# Shaping a nanobody against caecilian profilin

A tyrosine on the target's C-terminal helix lies at the heart of this site, with a proline, a glutamate and a lysine nearby and the N-terminal helix alongside. The target is profilin, an actin-binding protein, from a caecilian (Gymnophiona), and the binder is a nanobody. All structures here are computed, so every effect on binding is a prediction rather than a measurement.

Target sequence: MSGWDCYIDSMMGTKVLQDAAIFGLHENNPSLWAGYKSGFLCKSTPQEINMLIGQDRNAILTKGACLGGQKVSVIKDNYIDDGTIDARTKNSCGGPTFAVSISRTKSALIMVVGKEGVHGGTVNTAVSPTVEYLTKSGY

Starting nanobody: QVQLQESGGGLVQAGGSLRLSCVASGRSDALDFVVWFRQAPGKERKFVAAIARTKTAYAESVKGRFTISRDNAKNTVHLQMNSLKPEDTAVYYCHSPDPRRRSSYWGKGTQVTVSS

Structure prediction before any mutation:
Amino acid sequence: MSGWDCYIDSMMGTKVLQDAAIFGLHENNPSLWAGYKSGFLCKSTPQEINMLIGQDRNAILTKGACLGGQKVSVIKDNYIDDGTIDARTKNSCGGPTFAVSISRTKSALIMVVGKEGVHGGTVNTAVSPTVEYLTKSGY
Amino acid sequence: QVQLQESGGGLVQAGGSLRLSCVASGRSDALDFVVWFRQAPGKERKFVAAIARTKTAYAESVKGRFTISRDNAKNTVHLQMNSLKPEDTAVYYCHSPDPRRRSSYWGKGTQVTVSS
Repeated sequence: MSGWDCYIDSMMGTKVLQDAAIFGLHENNPSLWAGYKSGFLCKSTPQEINMLIGQDRNAILTKGACLGGQKVSVIKDNYIDDGTIDARTKNSCGGPTFAVSISRTKSALIMVVGKEGVHGGTVNTAVSPTVEYLTKSGY
Repeated sequence: QVQLQESGGGLVQAGGSLRLSCVASGRSDALDFVVWFRQAPGKERKFVAAIARTKTAYAESVKGRFTISRDNAKNTVHLQMNSLKPEDTAVYYCHSPDPRRRSSYWGKGTQVTVSS
């Protein structure tokens, strides 16, 4: 198990998340460092991520984003202020939707998806030790 | 080179308490992020709790009963386990990932056995 995979394991191990991924940020060329293989977040493309974290914040707030082919709506966009985005998956077929938490560190973007019925605050708590440590480690 | 060592395991009756410790040798920053995992016989290793500088996370099955903490003066991470149940029986491991060296460190584990 690599050092990056262990962060996925710790976040998924809380049992409140269904998906997690960490992308390295490199001048508009984000790359997957680790991810839950059965989830959709690890399939996110550079174009999807660059749109999500790009300068046009109004487009993200009004039109949402796409991650690994999954459409999401933005609930709270603090990306410019503290690097966080609270989002929620869309389901055009009327099924359940899931909280999505996105956090930027110096070099990485950490994304997670909550299980059905899990509140966004619980999702944010599950990811917070990983975000804190990577931020303080200069990543 | 970092080495981790767990201690504090043992046999305890249901409802009892144990305090596990994880110490590191080598670098003082080896415990800046620690995850406790546990593994029952024949089962996969499961997350218990994590601690970074100030933030903690817990598995739902232990929330309210277990507390993870750090003693910076002794460079030690503790797992206080209260209201223990037979299903808490496992080998408990502390784990320290190190992204700067692309490696991770595991202790040898400490056995916790909770009798009914």

Residues are numbered sequentially along each chain, without an antibody numbering scheme. Every swap is in the binder, and each mutant is built on and compared with the current lead, the best design so far.

## 1. P97L

Pro97, in the binder's CDR3, rests against Cys6 and Tyr7 of the target's N-terminal helix. Is the interaction likely to be reinforced by P97L?

No, it is likely undermined, and badly. The mutant finds no reliable binding position, leaving no contacts to interpret. Proline restricts the backbone, so this loop may be sensitive to changes in shape. The starting design remains the lead.

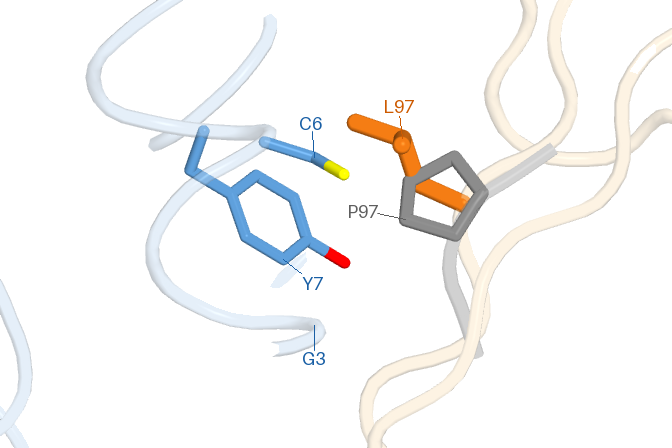
P97L beside the target's Gly3, Cys6 and Tyr7, with the old side chain gray, the new one orange and target residues blue. Only one of the repeated predictions is pictured each time, with dashes for its possible hydrogen bonds; the text follows the consensus of the predictions, so the two can differ.

## 2. K55R

The binder's Lys55, in CDR2, lies across the target's Ser128, Pro129 and Glu132, with a backbone hydrogen bond to the glutamate. What happens to affinity when K55R is introduced?

Predicted affinity falls steeply, and the complex cannot be modelled with confidence. Arginine keeps the positive charge, but its broad, flat tip may fit less well than lysine's slender chain.

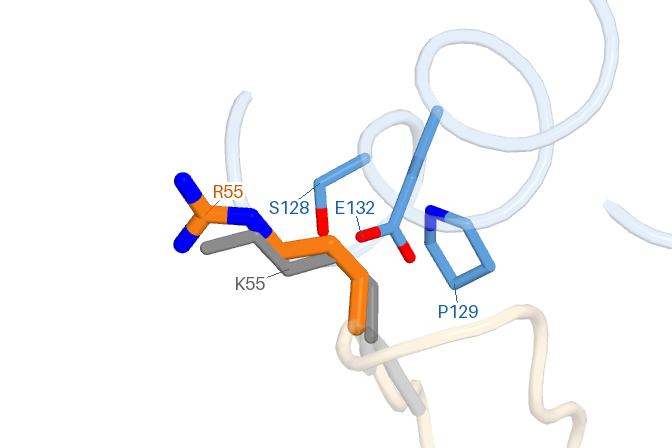
K55R with the target's Ser128, Pro129 and Glu132.

## 3. T54S

Thr54 of the binder hydrogen-bonds to the target's Glu132 through both backbone and side chain. By the best estimate, does T54S strengthen, weaken or preserve binding?

It weakens it, by this estimate. Serine keeps those bonds, although the binder's distant Glu60 loses touch with the target's Val16. Threonine's methyl group may help steady CDR2, but the local contacts show no cause.

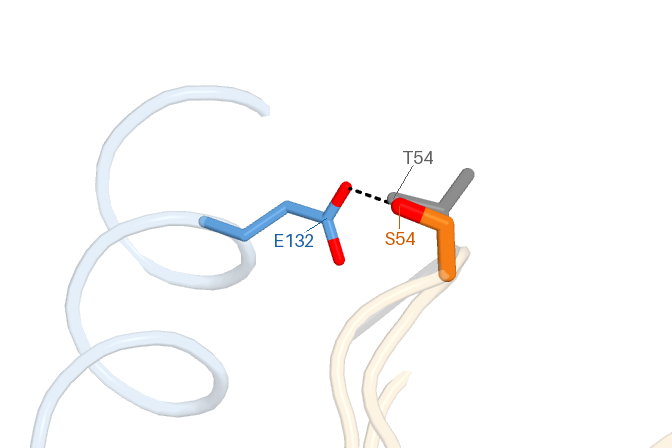
T54S next to the target's Glu132.

## 4. R53E

The binder's Arg53 makes a backbone hydrogen bond to the target's Glu132 and leans on its Lys136, another positive residue. Could R53E weaken the interaction?

Unlikely; it is predicted to strengthen it. Glu53 keeps the backbone bond and forms a salt bridge with Lys136. Turning repulsion into attraction apparently outweighs the cost of sitting near the negative Glu132. This mutant becomes the current lead.

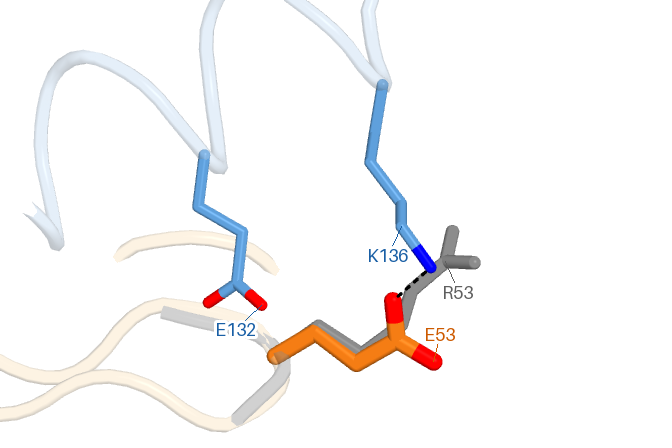
R53E with the target's Glu132 and Lys136.

## 5. P97L

With Glu53 in place, the binder's Pro97 still touches the target's Cys6 and Tyr7. Is P97L likely to reinforce the interaction in this setting?

No, it likely undermines it. Leu97 keeps both neighbors and adds a backbone hydrogen bond to the target's Tyr133, while Glu53 settles against Glu132. However, the binder's Val35 leaves the target's Ser10, and its Arg100 loses a backbone bond to Tyr139. Leucine seems to fit locally at a cost elsewhere.

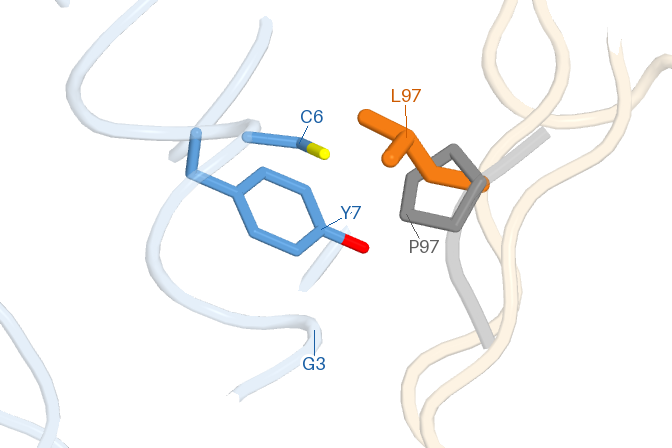
P97L near the target's Gly3, Cys6 and Tyr7.

## 6. T56I/R102I

The binder's Thr56 only grazes the target's Thr125, Ser128 and Pro129, and its Arg102 brushes Trp4. What happens to affinity with T56I/R102I?

It falls in the prediction. Ile56 merely skims Thr125 and Pro129, and Ile102 makes no lasting contact. Hydrophobic groups probably gain little where they cannot be buried, though neither swap can be blamed separately.

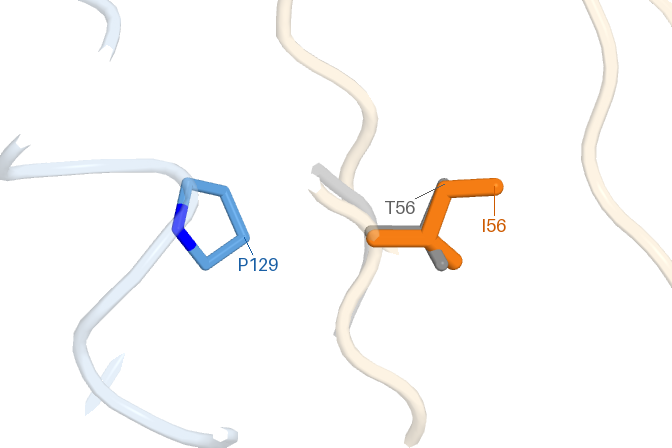
The T56I swap beside the target's Pro129.

## 7. K55S

The binder's Lys55 covers the target's Ser128, Pro129 and Glu132. Should K55S be expected to strengthen, weaken or preserve binding?

The estimate is weaker binding. Ser55 retains Ser128, Pro129 and the backbone bond, and its hydroxyl bonds to Glu132. Yet it no longer lies against that glutamate, and the binder's Glu53 loses its own backbone bond there. The new bond may be poor compensation for lysine's reach and charge.

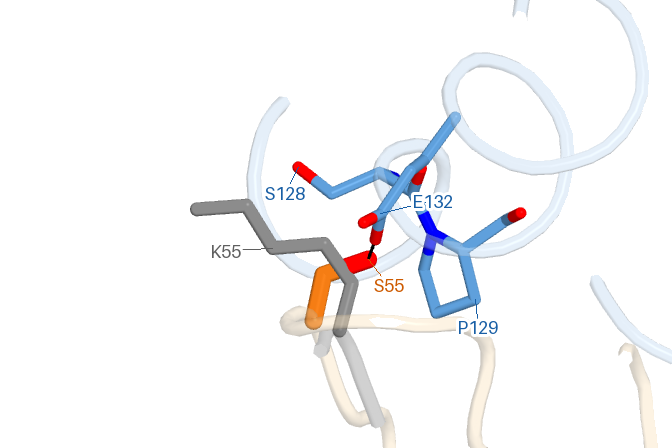
K55S among the target's Ser128, Pro129 and Glu132.

## 8. A52H

Ala52, in the binder's CDR2, nestles among the target's Pro129, Glu132 and Tyr133. Could A52H weaken the interaction?

Yes, it likely weakens it greatly, and no trustworthy complex emerges. A space that suits a methyl group probably cannot hold an imidazole ring.

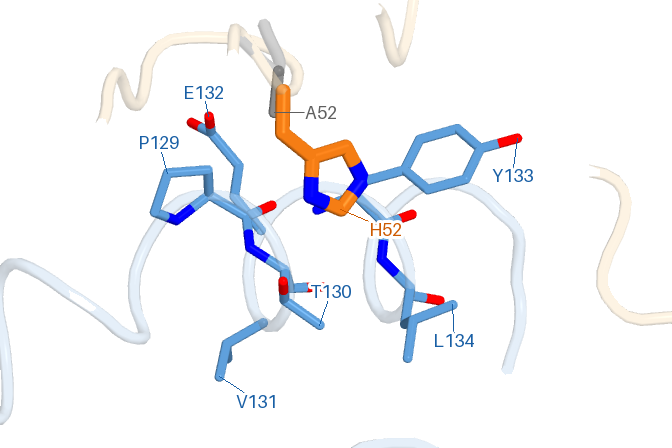
A52H laid onto the current lead's pose, with the target's helix from Pro129 to Leu134.

## 9. A52H/K55R

The binder's Ala52 and Lys55 share the target's Pro129 and Glu132, with Ala52 also touching Tyr133 and Lys55 touching Ser128. Is the interaction likely to be reinforced by A52H/K55R?

No, it is likely undermined severely, with no dependable binding position. Each swap has already fared badly alone, and combining them presumably crowds the same stretch of helix.

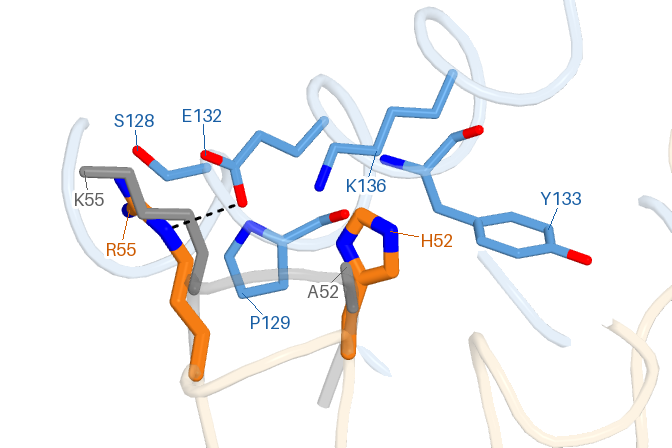
A52H/K55R with the target's Ser128, Pro129, Glu132, Tyr133 and Lys136.

## 10. D32N/P97G

Asp32, in the binder's CDR1, touches the target's Tyr133, while Pro97 meets Cys6 and Tyr7. What does D32N/P97G do to affinity?

Computed affinity drops sharply. Asn32 stays on Tyr133, and the binder's Arg100 gains a hydrogen bond to the backbone of the target's Ser137, but Gly97 only grazes Tyr7 and Tyr133. Lost packing and a looser loop are plausible causes, although D32N may contribute too.

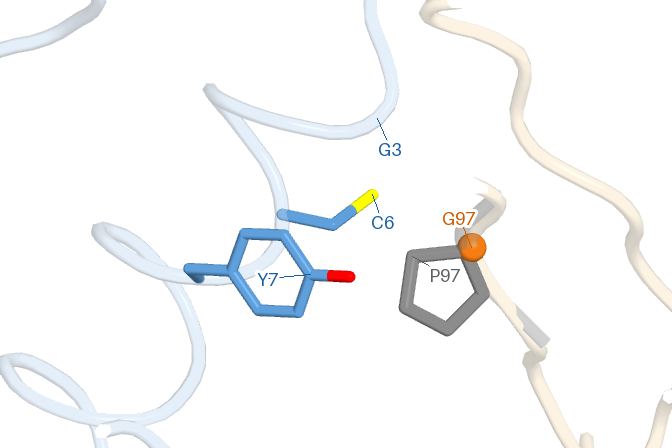
The P97G swap near the target's Gly3, Cys6 and Tyr7.

## 11. F33V

The binder's Phe33 spans both target helices, contacting Tyr7, Pro129 and Tyr133. Is F33V estimated to strengthen, weaken or preserve binding?

It weakens it greatly, by this estimate, and the binder's placement becomes uncertain. Valine is hydrophobic too, but probably too short to fill the space between the target's tyrosines.

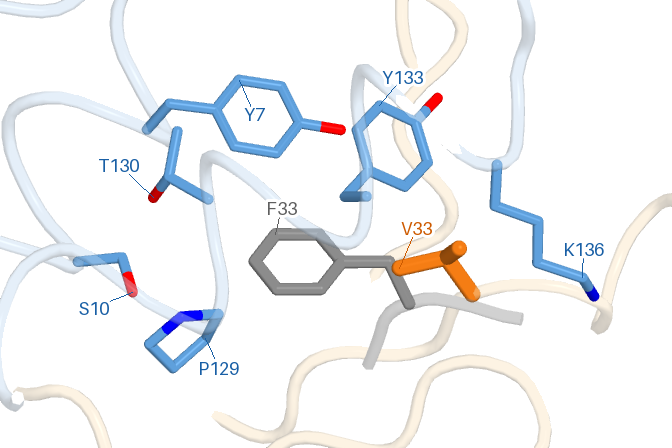
F33V with the target's Tyr7, Ser10, Pro129, Thr130, Tyr133 and Lys136.

## 12. F33Y/T56L

The binder's Phe33 sits among the target's Tyr7, Pro129 and Tyr133, while Thr56 skims Thr125, Ser128 and Pro129. Could F33Y/T56L weaken the interaction?

Yes, it likely does. Tyr33 preserves the ring's contacts and adds hydrogen bonds to the target's Ser10 and Thr130, and the binder's Pro97 gains a backbone bond to Tyr133. Leu56 remains peripheral. Burying a hydroxyl may cost more than its bonds repay, but the contacts do not explain the decline, and either swap could be responsible.

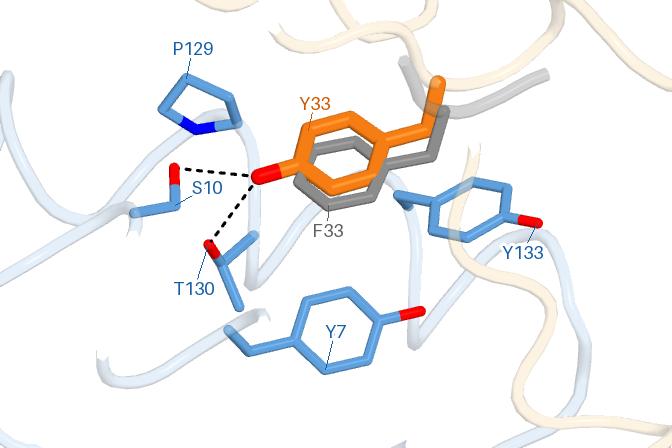
The F33Y swap among the target's Tyr7, Ser10, Pro129, Thr130 and Tyr133.

## 13. D32Y/K55N

The binder's Asp32 rests on the target's Tyr133, and Lys55 on Ser128, Pro129 and Glu132. Is D32Y/K55N likely to reinforce the interaction?

No, the prediction is far weaker binding, without a convincing complex. Asparagine lacks lysine's length and charge, and tyrosine adds considerable bulk. Either or both could be the cause.

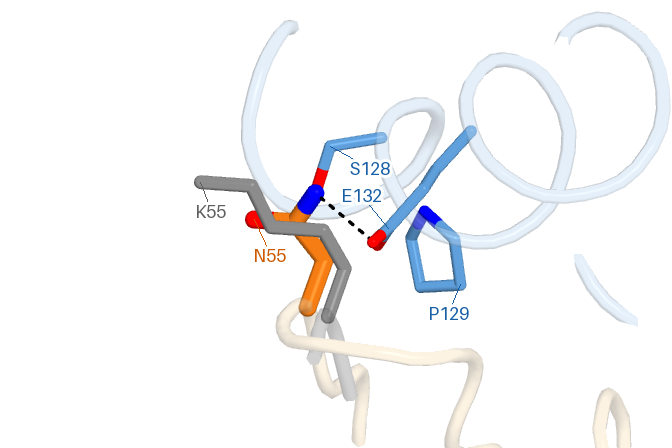
The K55N swap beside the target's Ser128, Pro129 and Glu132.

## 14. P99F

In the current lead, CDR3's Pro99 touches the target's Trp4, Tyr133 and Tyr139, with a backbone hydrogen bond to Tyr139. What happens to affinity when P99F is introduced?

Affinity is expected to fall. Phe99 keeps Trp4 and Tyr139 and reaches the target's Trp33, but gives up Tyr133. Both it and the binder's Arg100 lose their backbone bonds to Tyr139. The large ring may push the loop out of position.

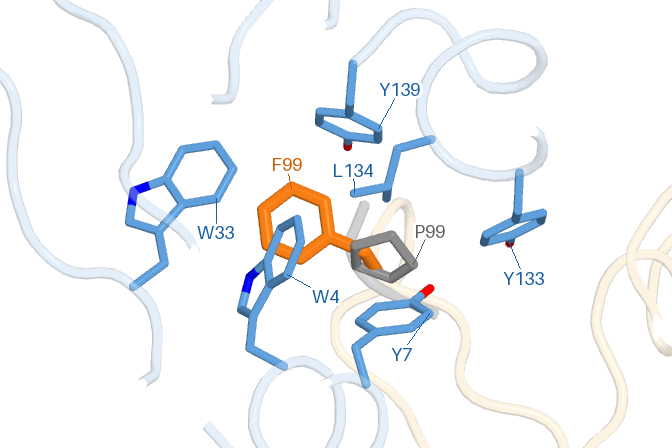
P99F with the target's Trp4, Tyr7, Trp33, Tyr133, Leu134 and Tyr139.

## 15. A57V

The binder's Ala57 lies against the target's Pro129. Would A57V strengthen, weaken or preserve binding?

It weakens it, by this estimate. Val57 touches the same proline and gains no new partner. The contacts offer no clear reason, though a branched side chain may be awkward this close to the helix.

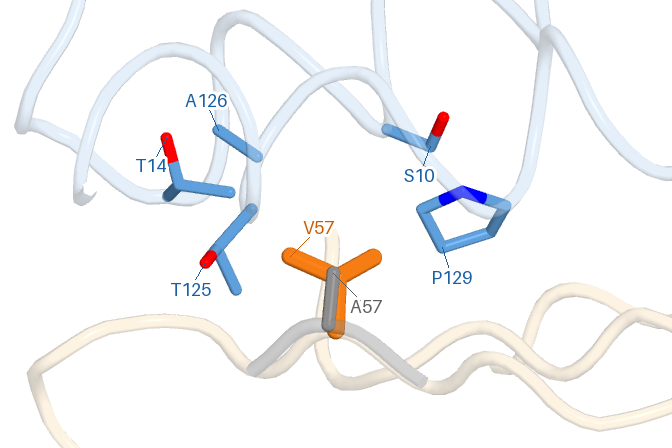
A57V near the target's Ser10, Thr14, Thr125, Ala126 and Pro129.

## 16. F33W

The ring of the binder's Phe33 meets the target's Tyr7, Pro129 and Tyr133. Could F33W weaken the interaction?

Yes, likely by a wide margin, and modelling yields no secure arrangement. With valine also faring badly, the pocket appears to select for size, and tryptophan probably overfills it.

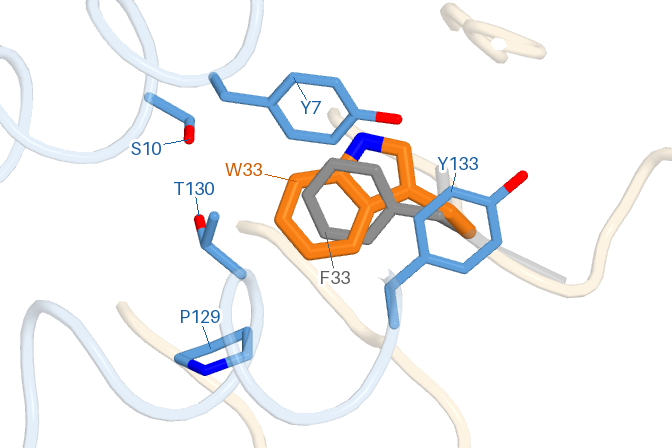
F33W with the target's Tyr7, Ser10, Pro129, Thr130 and Tyr133.

## 17. P97L/P99A

The binder's Pro97 contacts the target's Cys6 and Tyr7, while Pro99 contacts Trp4, Tyr133 and Tyr139 and bonds to Tyr139 through its backbone. Is the interaction likely to be reinforced by P97L/P99A?

Yes, it is likely reinforced, and greatly. Both new residues keep their predecessors' packing partners. Leu97 adds a backbone hydrogen bond to Tyr133, and Ala99 trades the bond to Tyr139 for backbone bonds to Tyr7 and Tyr133. The binder's Arg100 moves from the target's Tyr139 to Ser137, Arg102 settles on Trp4, and Val35 leaves Ser10.

Alanine is small and, unlike proline, has a backbone NH to donate, which may let CDR3 seat against the tyrosines. P97L alone hurt this same lead in the prediction, so P99A makes the difference here, but whether it would help without Leu97 is untested. Both swaps are kept.

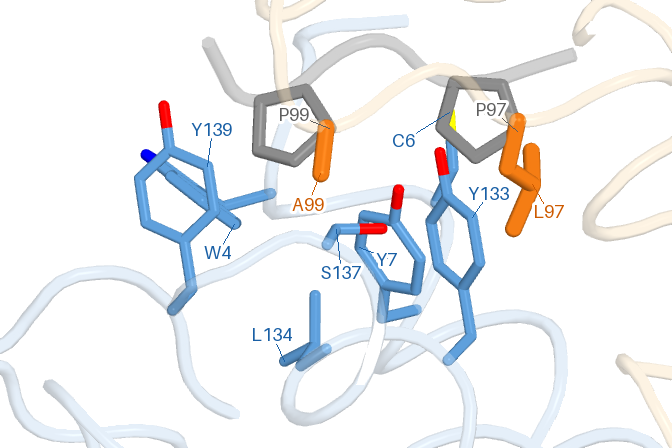
P97L/P99A with the target's Trp4, Cys6, Tyr7, Tyr133, Leu134, Ser137 and Tyr139.

## What does this target want from a binder?

The best design overall carries R53E/P97L/P99A. Its interface is modelled with confidence, and its predicted binding is far better than the starting nanobody's.

Final sequence: QVQLQESGGGLVQAGGSLRLSCVASGRSDALDFVVWFRQAPGKERKFVAAIAETKTAYAESVKGRFTISRDNAKNTVHLQMNSLKPEDTAVYYCHSLDARRRSSYWGKGTQVTVSS

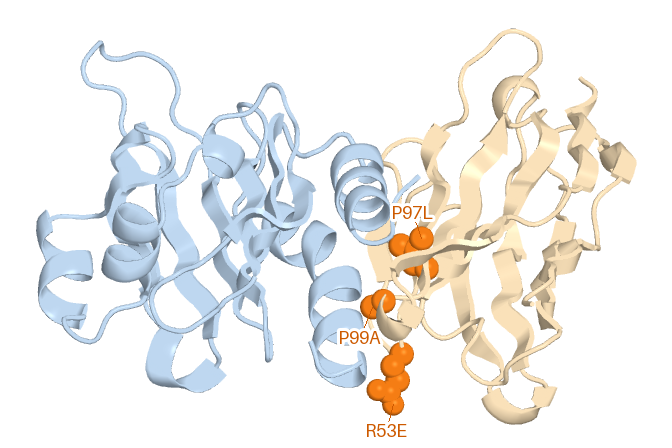
The whole final complex, with the target pale blue, the binder pale orange and side chains that differ from the start as orange spheres.

The predictions favor phenylalanine at binder position 33, bridging the target's Tyr7, Pro129 and Tyr133. Along the C-terminal helix they favor small alanines at 52 and 57, Thr54 and Lys55 engaging the target's Glu132, and a negative charge at 53 facing its Lys136. In CDR3 they favor Leu97 together with Ala99, packing against the N-terminal helix and offering backbone hydrogen bonds to the target's tyrosines. The binder's framework residues Phe47 and Glu60 also make contact, but were never varied.

The predictions argue against extra bulk at binder positions 52, 57 and 99, a much smaller or larger residue at 33, and even conservative swaps at 54 and 55. Mutants with added hydrophobic groups at the fringe bring no computed gain, and new hydrogen bonds do not guarantee one. Neighboring loop swaps are best judged together, since one that costs predicted affinity alone can belong to the best combination.